The target is an ABM domain-containing protein from the Bacteroidota/Chlorobiota group.

Target sequence: MKTNLLIGIICLALFTTKTYAQTAIVNSQTEAKKSETMKQIFIDKFIVPKKSKQEFLERVHINRNFIKHLNGFIKDEAYERTDENGNLIYMTIAVWENETVLKKAKETVQAEYKKEGFNISEMFERLNIVMDRNIYKEAEKP

Starting minibinder sequence: SSERRREIVRENRSAALELLVWNTPGSSDSSSPAARAAAAFRAFLRRRGKRVSELDDDEVLEGAREMLEHL

Predicted structure:
């Protein structure tokens, strides 16, 4: 039963995403007009234990170099600090032209991870990395 | 067994992390079952004031059950 819970969560999420994408294609031309002008600001904040820093930075640099070549990528920035316990606090900001290209980029990254045999969730759990990931829109200027 | 229980907990923590990685708040597809499950797990974390790494084994299993309710 507990193993079935894990399999159920993963399988349903993958199946639902594929089915939802097919339905979204039918509706996409109307939604694309709404989303085409809105930049997507993809912000990650990571809390990385000191002993995990090297492996984390190696992976994040690979990912940042990979996304620079994807359609609709505008720019990225990364910032860091060290907290009171010696943890690396690492923030990335990636800007994408619109929601459609961001969704495609996500699919491309996901496929690249699968091809490499890379499991990001395994890495975060093993290295005790905490991620806070959100999408923002550009705020109105004063 | 306690070994099998630890394996299940590890698998559920990994599944929760996977949902959080690929189902980002602010996305237009926030109504999908996967997105709702991810949101439920985020709400679970907020209610406890904890990060995923700070959850004990029982809490991981509880949060996973809450995610399943949306799938």
């Amino acid at each position: 039963m507990k193993t079935n819970l894990l399999i159920g969560i993963i399988c349903l999420a993958l199946f639902t995403t594929k089915t939802y994408a097919q339905t979204a294609i039918v509706n996409s031309q109307t939604e694309a007009k709404k989303s085409e002008t809105m930049k997507q600001i993809f912000i990650d904040k990571f809390i990385v234990p000191k002993k995990s820093k090297q492996e984390f930075l190696e992976r994040v640099h690979i990912n940042r170099n990979f996304i620079k070549h994807l359609n609709g990528f505008i720019k990225d920035e990364a910032y860091e600090r060290t907290d009171e316990n010696g943890n690396l606090i690492y923030m990335t900001i990636a800007v994408w032209e619109n929601e459609t290209v961001l969704k495609k980029a996500k699919e491309t990254v996901q496929a690249e991870y699968k091809k490499e045999g890379f499991n990001i969730s395994e890495m975060f759990e093993r290295l005790n990395i905490v991620m806070d990931r959100n999408i923002y829109k550009e705020a109105e200027k004063p | 067994s306690s070994e099998r229980r630890r394996e299940i907990v590890r698998e559920n923590r990994s599944a929760a992390l996977e949902l959080l990685v690929w189902n980002t708040p602010g996305s237009s597809d926030s109504s999908s079952p996967a997105a709702r499950a991810a949101a439920a797990f985020r709400a679970f974390l907020r209610r406890r004031g904890k990060r995923v790494s700070e959850l004990d084994d029982d809490e991981v299993l509880e949060g996973a059950r809450e995610m399943l309710e949306h799938l």

All structures and binding effects here are computed, and would need experiments to confirm them.

## Step 1: N12Y

Predicted binding strength for the N12Y variant is higher than for the starting design. Position 12 lies in the binder's first helix, and neither asparagine nor tyrosine keeps a steady contact with the target. Binder E18 gains packing against target S121, so the benefit may be indirect, but the contacts offer no clear explanation. The variant becomes the incumbent, the best design so far and the base for the next mutation.

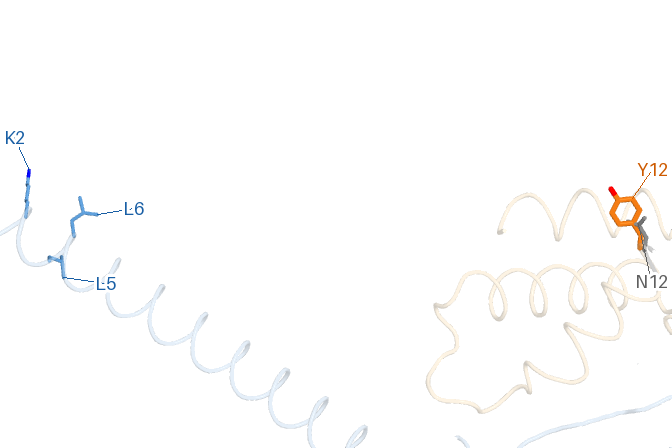
N12Y with target K2, L5 and L6, showing the old side chain in gray, the new one in orange and target residues in blue. Dashes in these pictures mark polar contacts in a single prediction; the description keeps to bonds found in a majority of the models.

## Step 2: R51L

The computed effect of R51L on binding is about neutral. This binder loop position rests against target V130 as either arginine or leucine, which suggests that the contact does not need a positive charge. The incumbent keeps R51.

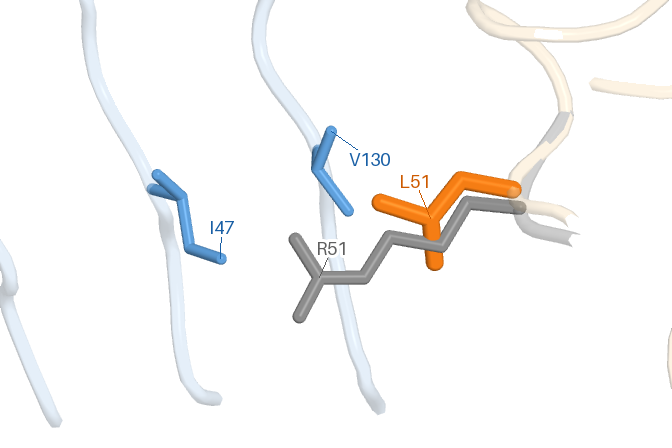
R51L with target I47 and V130.

## Step 3: E18Q

If E18Q is introduced into the binder, binding is expected to weaken. From the first helix, E18 lies against target S121 and hydrogen-bonds to it, including through backbone. With glutamine, the binder cannot be placed reliably on the target. The two side chains are similar in size, so the charged carboxylate is probably the better hydrogen-bond partner here. E18 stays.

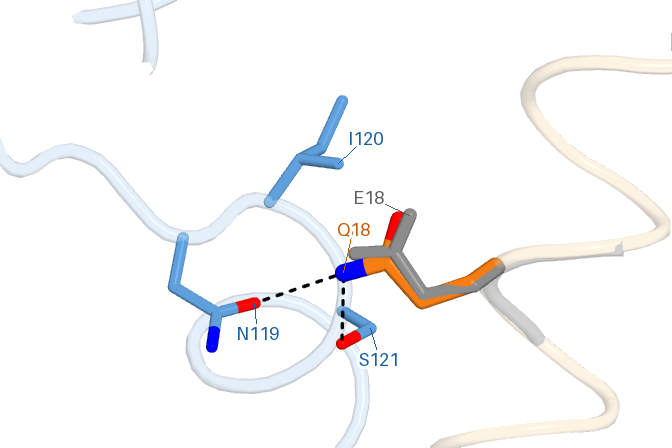
E18Q with target N119, I120 and S121.

## Step 4: T24P

Modelled binding is far stronger for the T24P variant than for the incumbent. In the loop after the first helix, threonine touches target F42, R133, N134 and I135, whereas proline keeps only R133 and I135. Elsewhere, binder S14 gains a hydrogen bond to target S121 and binder S28 settles against target E99, while E18 and S28 lose their backbone hydrogen bonds to the target.

Proline restricts backbone motion, so it may hold the loop in a shape suited to the target's strand, outweighing the lost contacts. T24P is carried forward.

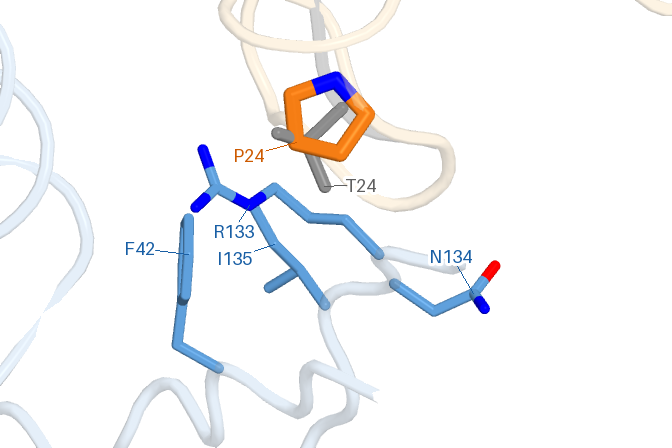
T24P with target F42, R133, N134 and I135.

## Step 5: R10E, R13E and P25D

Together, R10E, R13E and P25D have a strongly unfavorable predicted effect on binding. In the incumbent's first helix, R13 leans on target E125 and R10 grazes it, while loop residue P25 shares a backbone hydrogen bond with target I135. The variant has no dependable bound structure. Glutamates would plausibly repel E125, and losing proline may loosen the loop, but these effects cannot be separated. None of the mutations is kept.

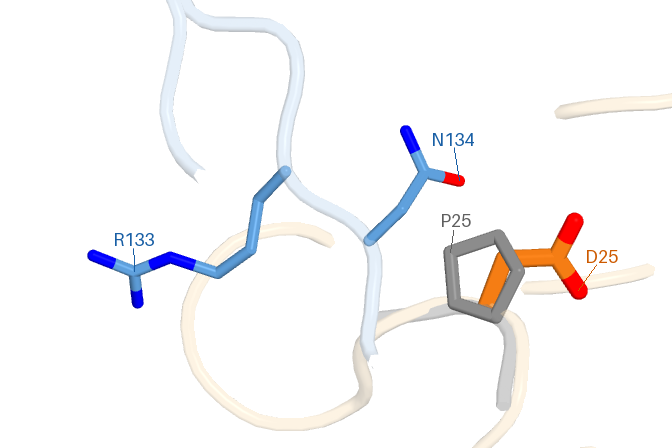
P25D with target R133 and N134, the variant overlaid on the incumbent's pose.

## Step 6: E18L

With E18L in the binder, binding is predicted to weaken sharply. Leucine's side chain cannot reproduce the hydrogen bond from E18 to target S121, and the binder's placement becomes uncertain. Taken with E18Q, this suggests that removing the charge is costly and removing polarity altogether costs more. The incumbent stands.

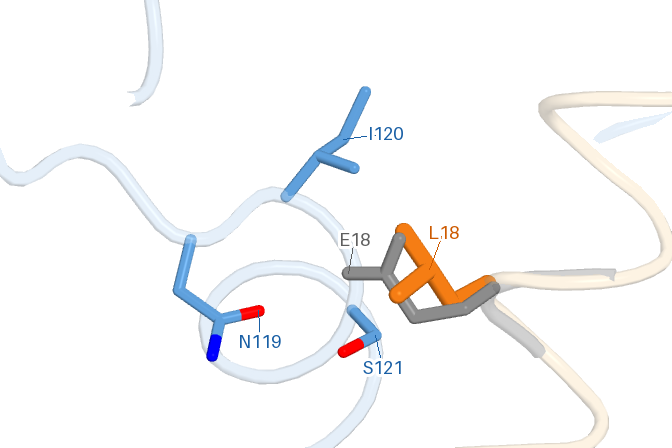
E18L with target N119, I120 and S121, the variant superimposed on the incumbent's pose.

## Step 7: L20Y

Computed binding strength for the L20Y variant is lower than for the incumbent. L20, in the first helix, only brushes target M131, while tyrosine packs against it and hydrogen-bonds to its backbone. Backbone hydrogen bonds also appear from binder E18 to target S121 and from binder G26 to target K137, although binder S14 loses its bond to S121.

The contacts alone do not explain the decline, a reminder that a busier interface need not be a better one. L20 is retained.

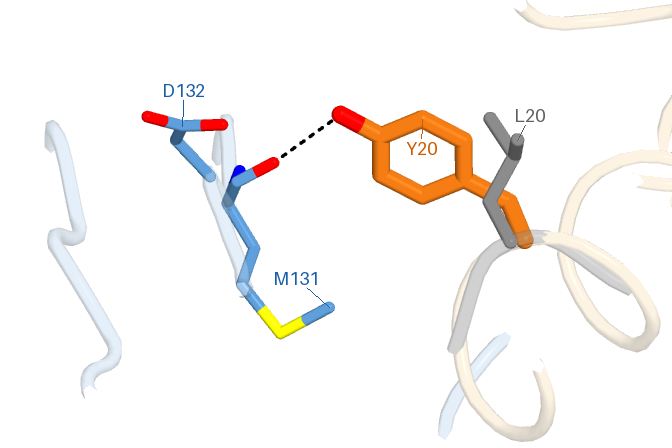
L20Y with target M131 and D132.

## Step 8: S14N

S14N has essentially no effect on predicted binding. Serine at this first-helix position hydrogen-bonds to target S121, whereas asparagine only skims N119, S121, E122 and E125. New backbone hydrogen bonds from binder E18 and G26, to target S121 and K137 respectively, may offset the loss. The mutation is not adopted.

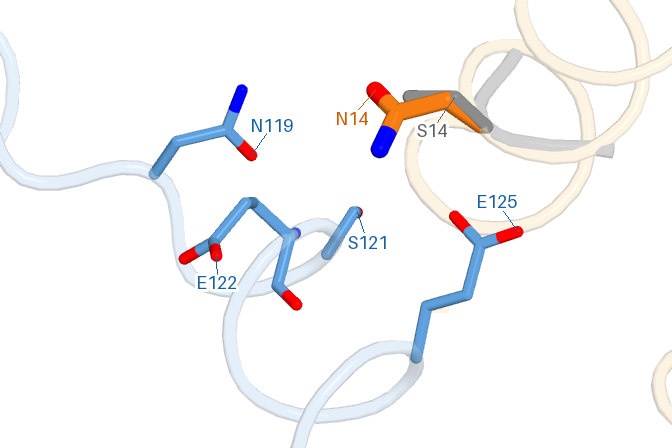
S14N with target N119, S121, E122 and E125.

## Step 9: P24Y

If the binder takes on P24Y, binding is expected to become much weaker. Proline sits against target R133 and I135, and with tyrosine no convincing complex emerges. The smaller threonine was accommodated here, so the aromatic ring may be too bulky, in addition to giving up proline's restraint on the loop. P24 stays.

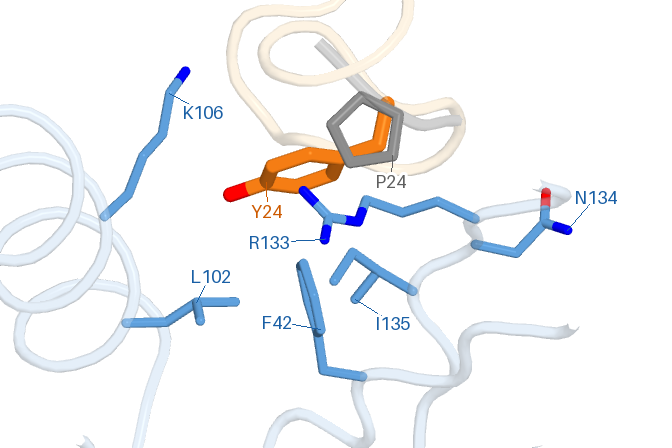
P24Y with target F42, L102, K106, R133, N134 and I135.

## Step 10: R36K, R51S and S53Q

Predicted binding for the variant combining R36K, R51S and S53Q is stronger than for the incumbent. Position 36, in the second helix, has no lasting target contact before or after, and position 51 remains against target V130. Loop position 53 changes most: serine makes no stable contact, while glutamine hydrogen-bonds to the backbone of target F124 and I129 and lies against N128.

Glutamine's longer reach is a plausible reason for the gain, but no variant isolates it. All three mutations join the incumbent.

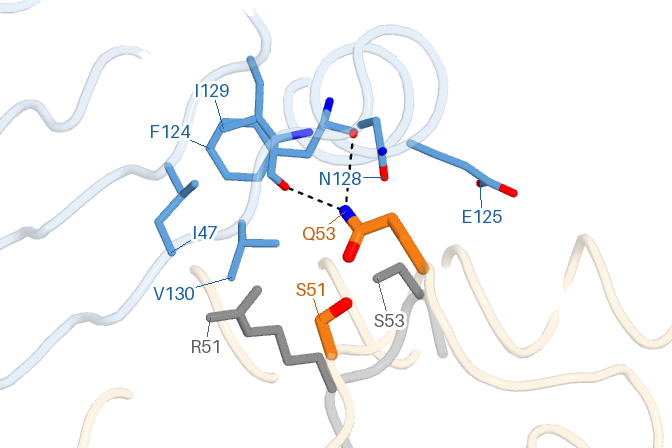
S53Q and R51S with target F124, N128, I129 and V130.

## Step 11: S14V

The modelled effect of S14V on binding is favorable. Valine trades serine's hydrogen bond to target S121 for packing against S121, E122 and E125. Binder L17 also gains contact with target F124, and binder E18 recovers its backbone hydrogen bond to S121, although binder Q53 loses its bond to F124.

Since asparagine brought no benefit, a compact nonpolar side chain seems the better fit against this target helix. Even charged residues offer carbon atoms to pack against. S14V is carried forward.

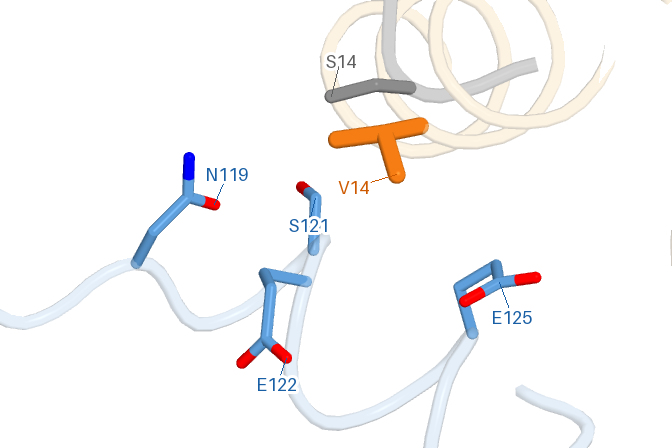
S14V with target N119, S121, E122 and E125.

## Step 12: R13H, V21Q and P24W

Introducing R13H, V21Q and P24W is predicted to weaken binding greatly. In the incumbent, R13 forms a salt bridge with target E125, V21 nestles among target I120, F124 and M131 with a backbone hydrogen bond to R133, and P24 meets target R133 and I135. The variant finds no trustworthy position on the target.

Each mutation could contribute: histidine is shorter than arginine and mostly neutral, glutamine brings polarity to a hydrophobic patch, and tryptophan is bulkier even than the tyrosine tried at position 24. All are discarded.

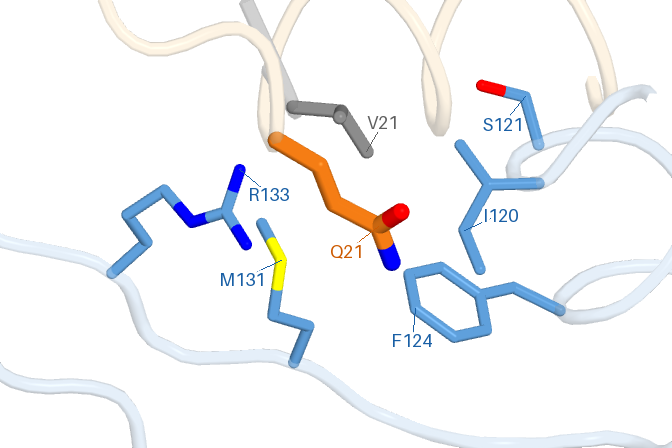
V21Q with target I120, F124, M131 and R133, the variant overlaid on the incumbent's pose.

## Step 13: S28Q

Computed binding strength for the S28Q variant is about level with the incumbent. Either residue at this loop position rests on target E99, so the added length appears to offer little. Binder W22 loses contact with target V109, without an evident net cost. S28 remains.

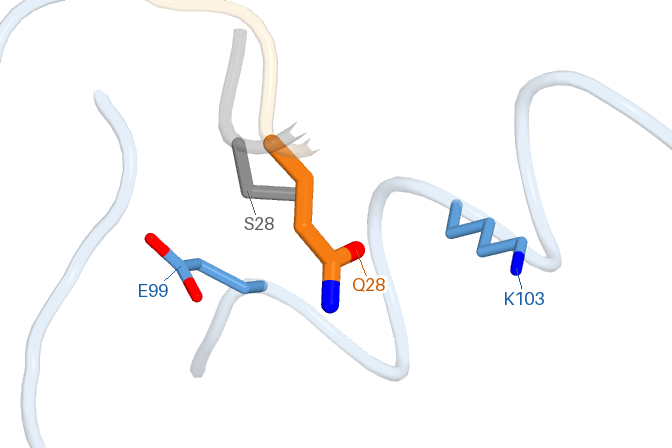
S28Q with target E99 and K103.

## Step 14: R13I, S27D and S51A

The predicted effect of R13I, S27D and S51A on binding is strongly unfavorable. Beforehand, binder R13 pairs with target E125, while loop residues S27 and S51 respectively graze target I135 and rest on V130. Afterwards, the bound arrangement is too uncertain to interpret. Isoleucine cannot form the salt bridge, making it a reasonable suspect, but the other mutations may also matter. The incumbent is unchanged.

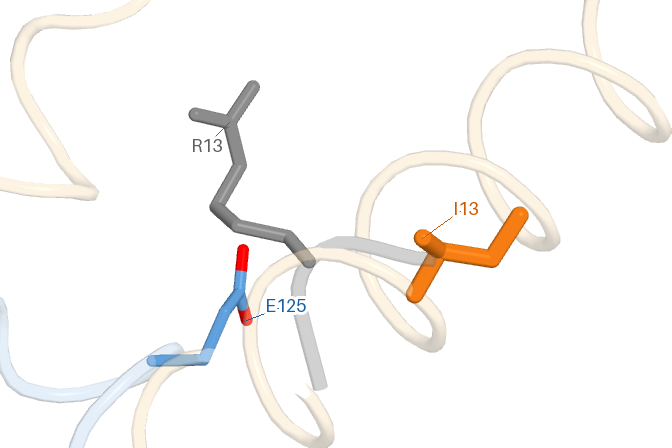
R13I with target E125, the variant superimposed on the incumbent's pose.

## Step 15: L20F

If L20F is introduced, binding is expected to stay about the same. Leucine makes only glancing contact with target M131, as phenylalanine does with M131 and R133. An aromatic ring thus seems tolerated, hinting that the penalty for L20Y involves its hydroxyl group. The incumbent keeps L20.

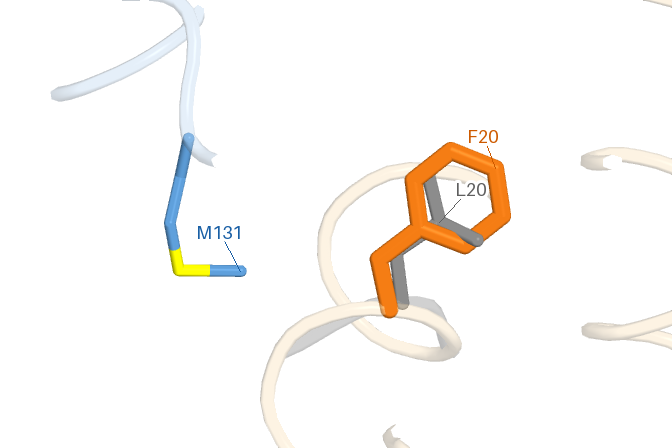
L20F with target M131.

## Step 16: R10A, R13H and L17I

Modelled binding for the variant with R10A, R13H and L17I is far weaker than for the incumbent. All three original first-helix residues press against target E125, with R13 supplying the salt bridge and L17 also reaching S121 and F124. In the variant the binder shifts: A10 meets target E107, H13 has no persistent contact, and I17 only brushes target Q110 and I120. Binder W22 also loses target V109.

The cluster around E125 probably keeps the helix aligned, though no single mutation can be blamed. The variant is set aside.

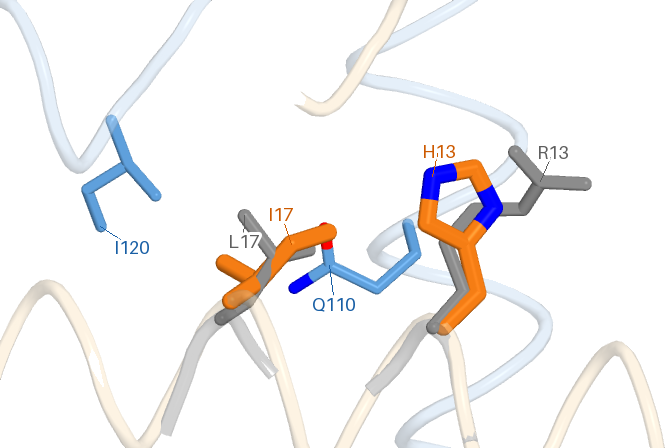
L17I and R13H with target Q110 and I120, the old binder overlaid on the new pose.

## The resulting design

The best design overall comes from step 11 and carries N12Y, S14V, T24P, R36K, R51S and S53Q. It is predicted to bind far better than the starting design, and its interface is modelled with confidence.

Final sequence: SSERRREIVREYRVAALELLVWNPPGSSDSSSPAAKAAAAFRAFLRRRGKSVQELDDDEVLEGAREMLEHL

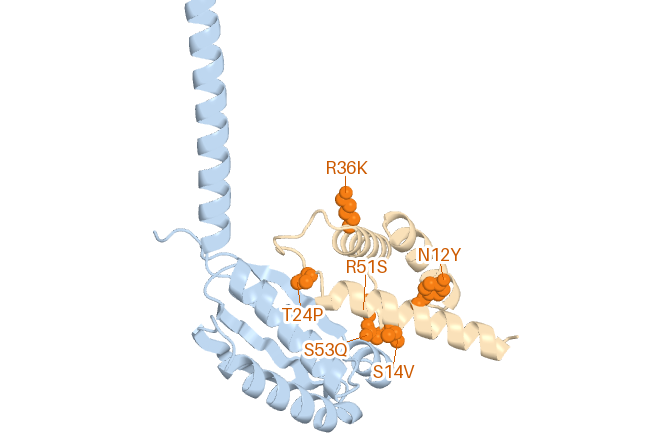
The whole final complex, with the target in pale blue, the binder in pale orange and side chains that differ from the start as orange spheres.

## What the predictions favor

The binder's first helix carries much of the interface. The predictions favor a compact nonpolar valine at position 14 and glutamate at 18, where it hydrogen-bonds to target S121. They also support keeping R10, R13 and L17 around target E125, and hydrophobic V21 against target I120, F124 and M131, although these positions were changed only in combinations. Binder W22 spreads its large ring across target K106, V109, Q110 and Y113, but no replacement was tested.

In the following loop, proline is strongly favored at 24, beside the backbone hydrogen bond between binder P25 and target I135. Glutamine at 53 reaches the backbone of target I129 and belongs to a favorable combination, while tyrosine at 12 helps for unclear reasons. Positions 20, 28 and 51 tolerate some variation.

The predictions argue against glutamine or leucine at 18, tyrosine at 20 and bulky aromatics at 24. With less certainty about individual causes, they also discourage removing the arginines near target E125, placing acidic residues there, or putting a polar side chain at binder position 21.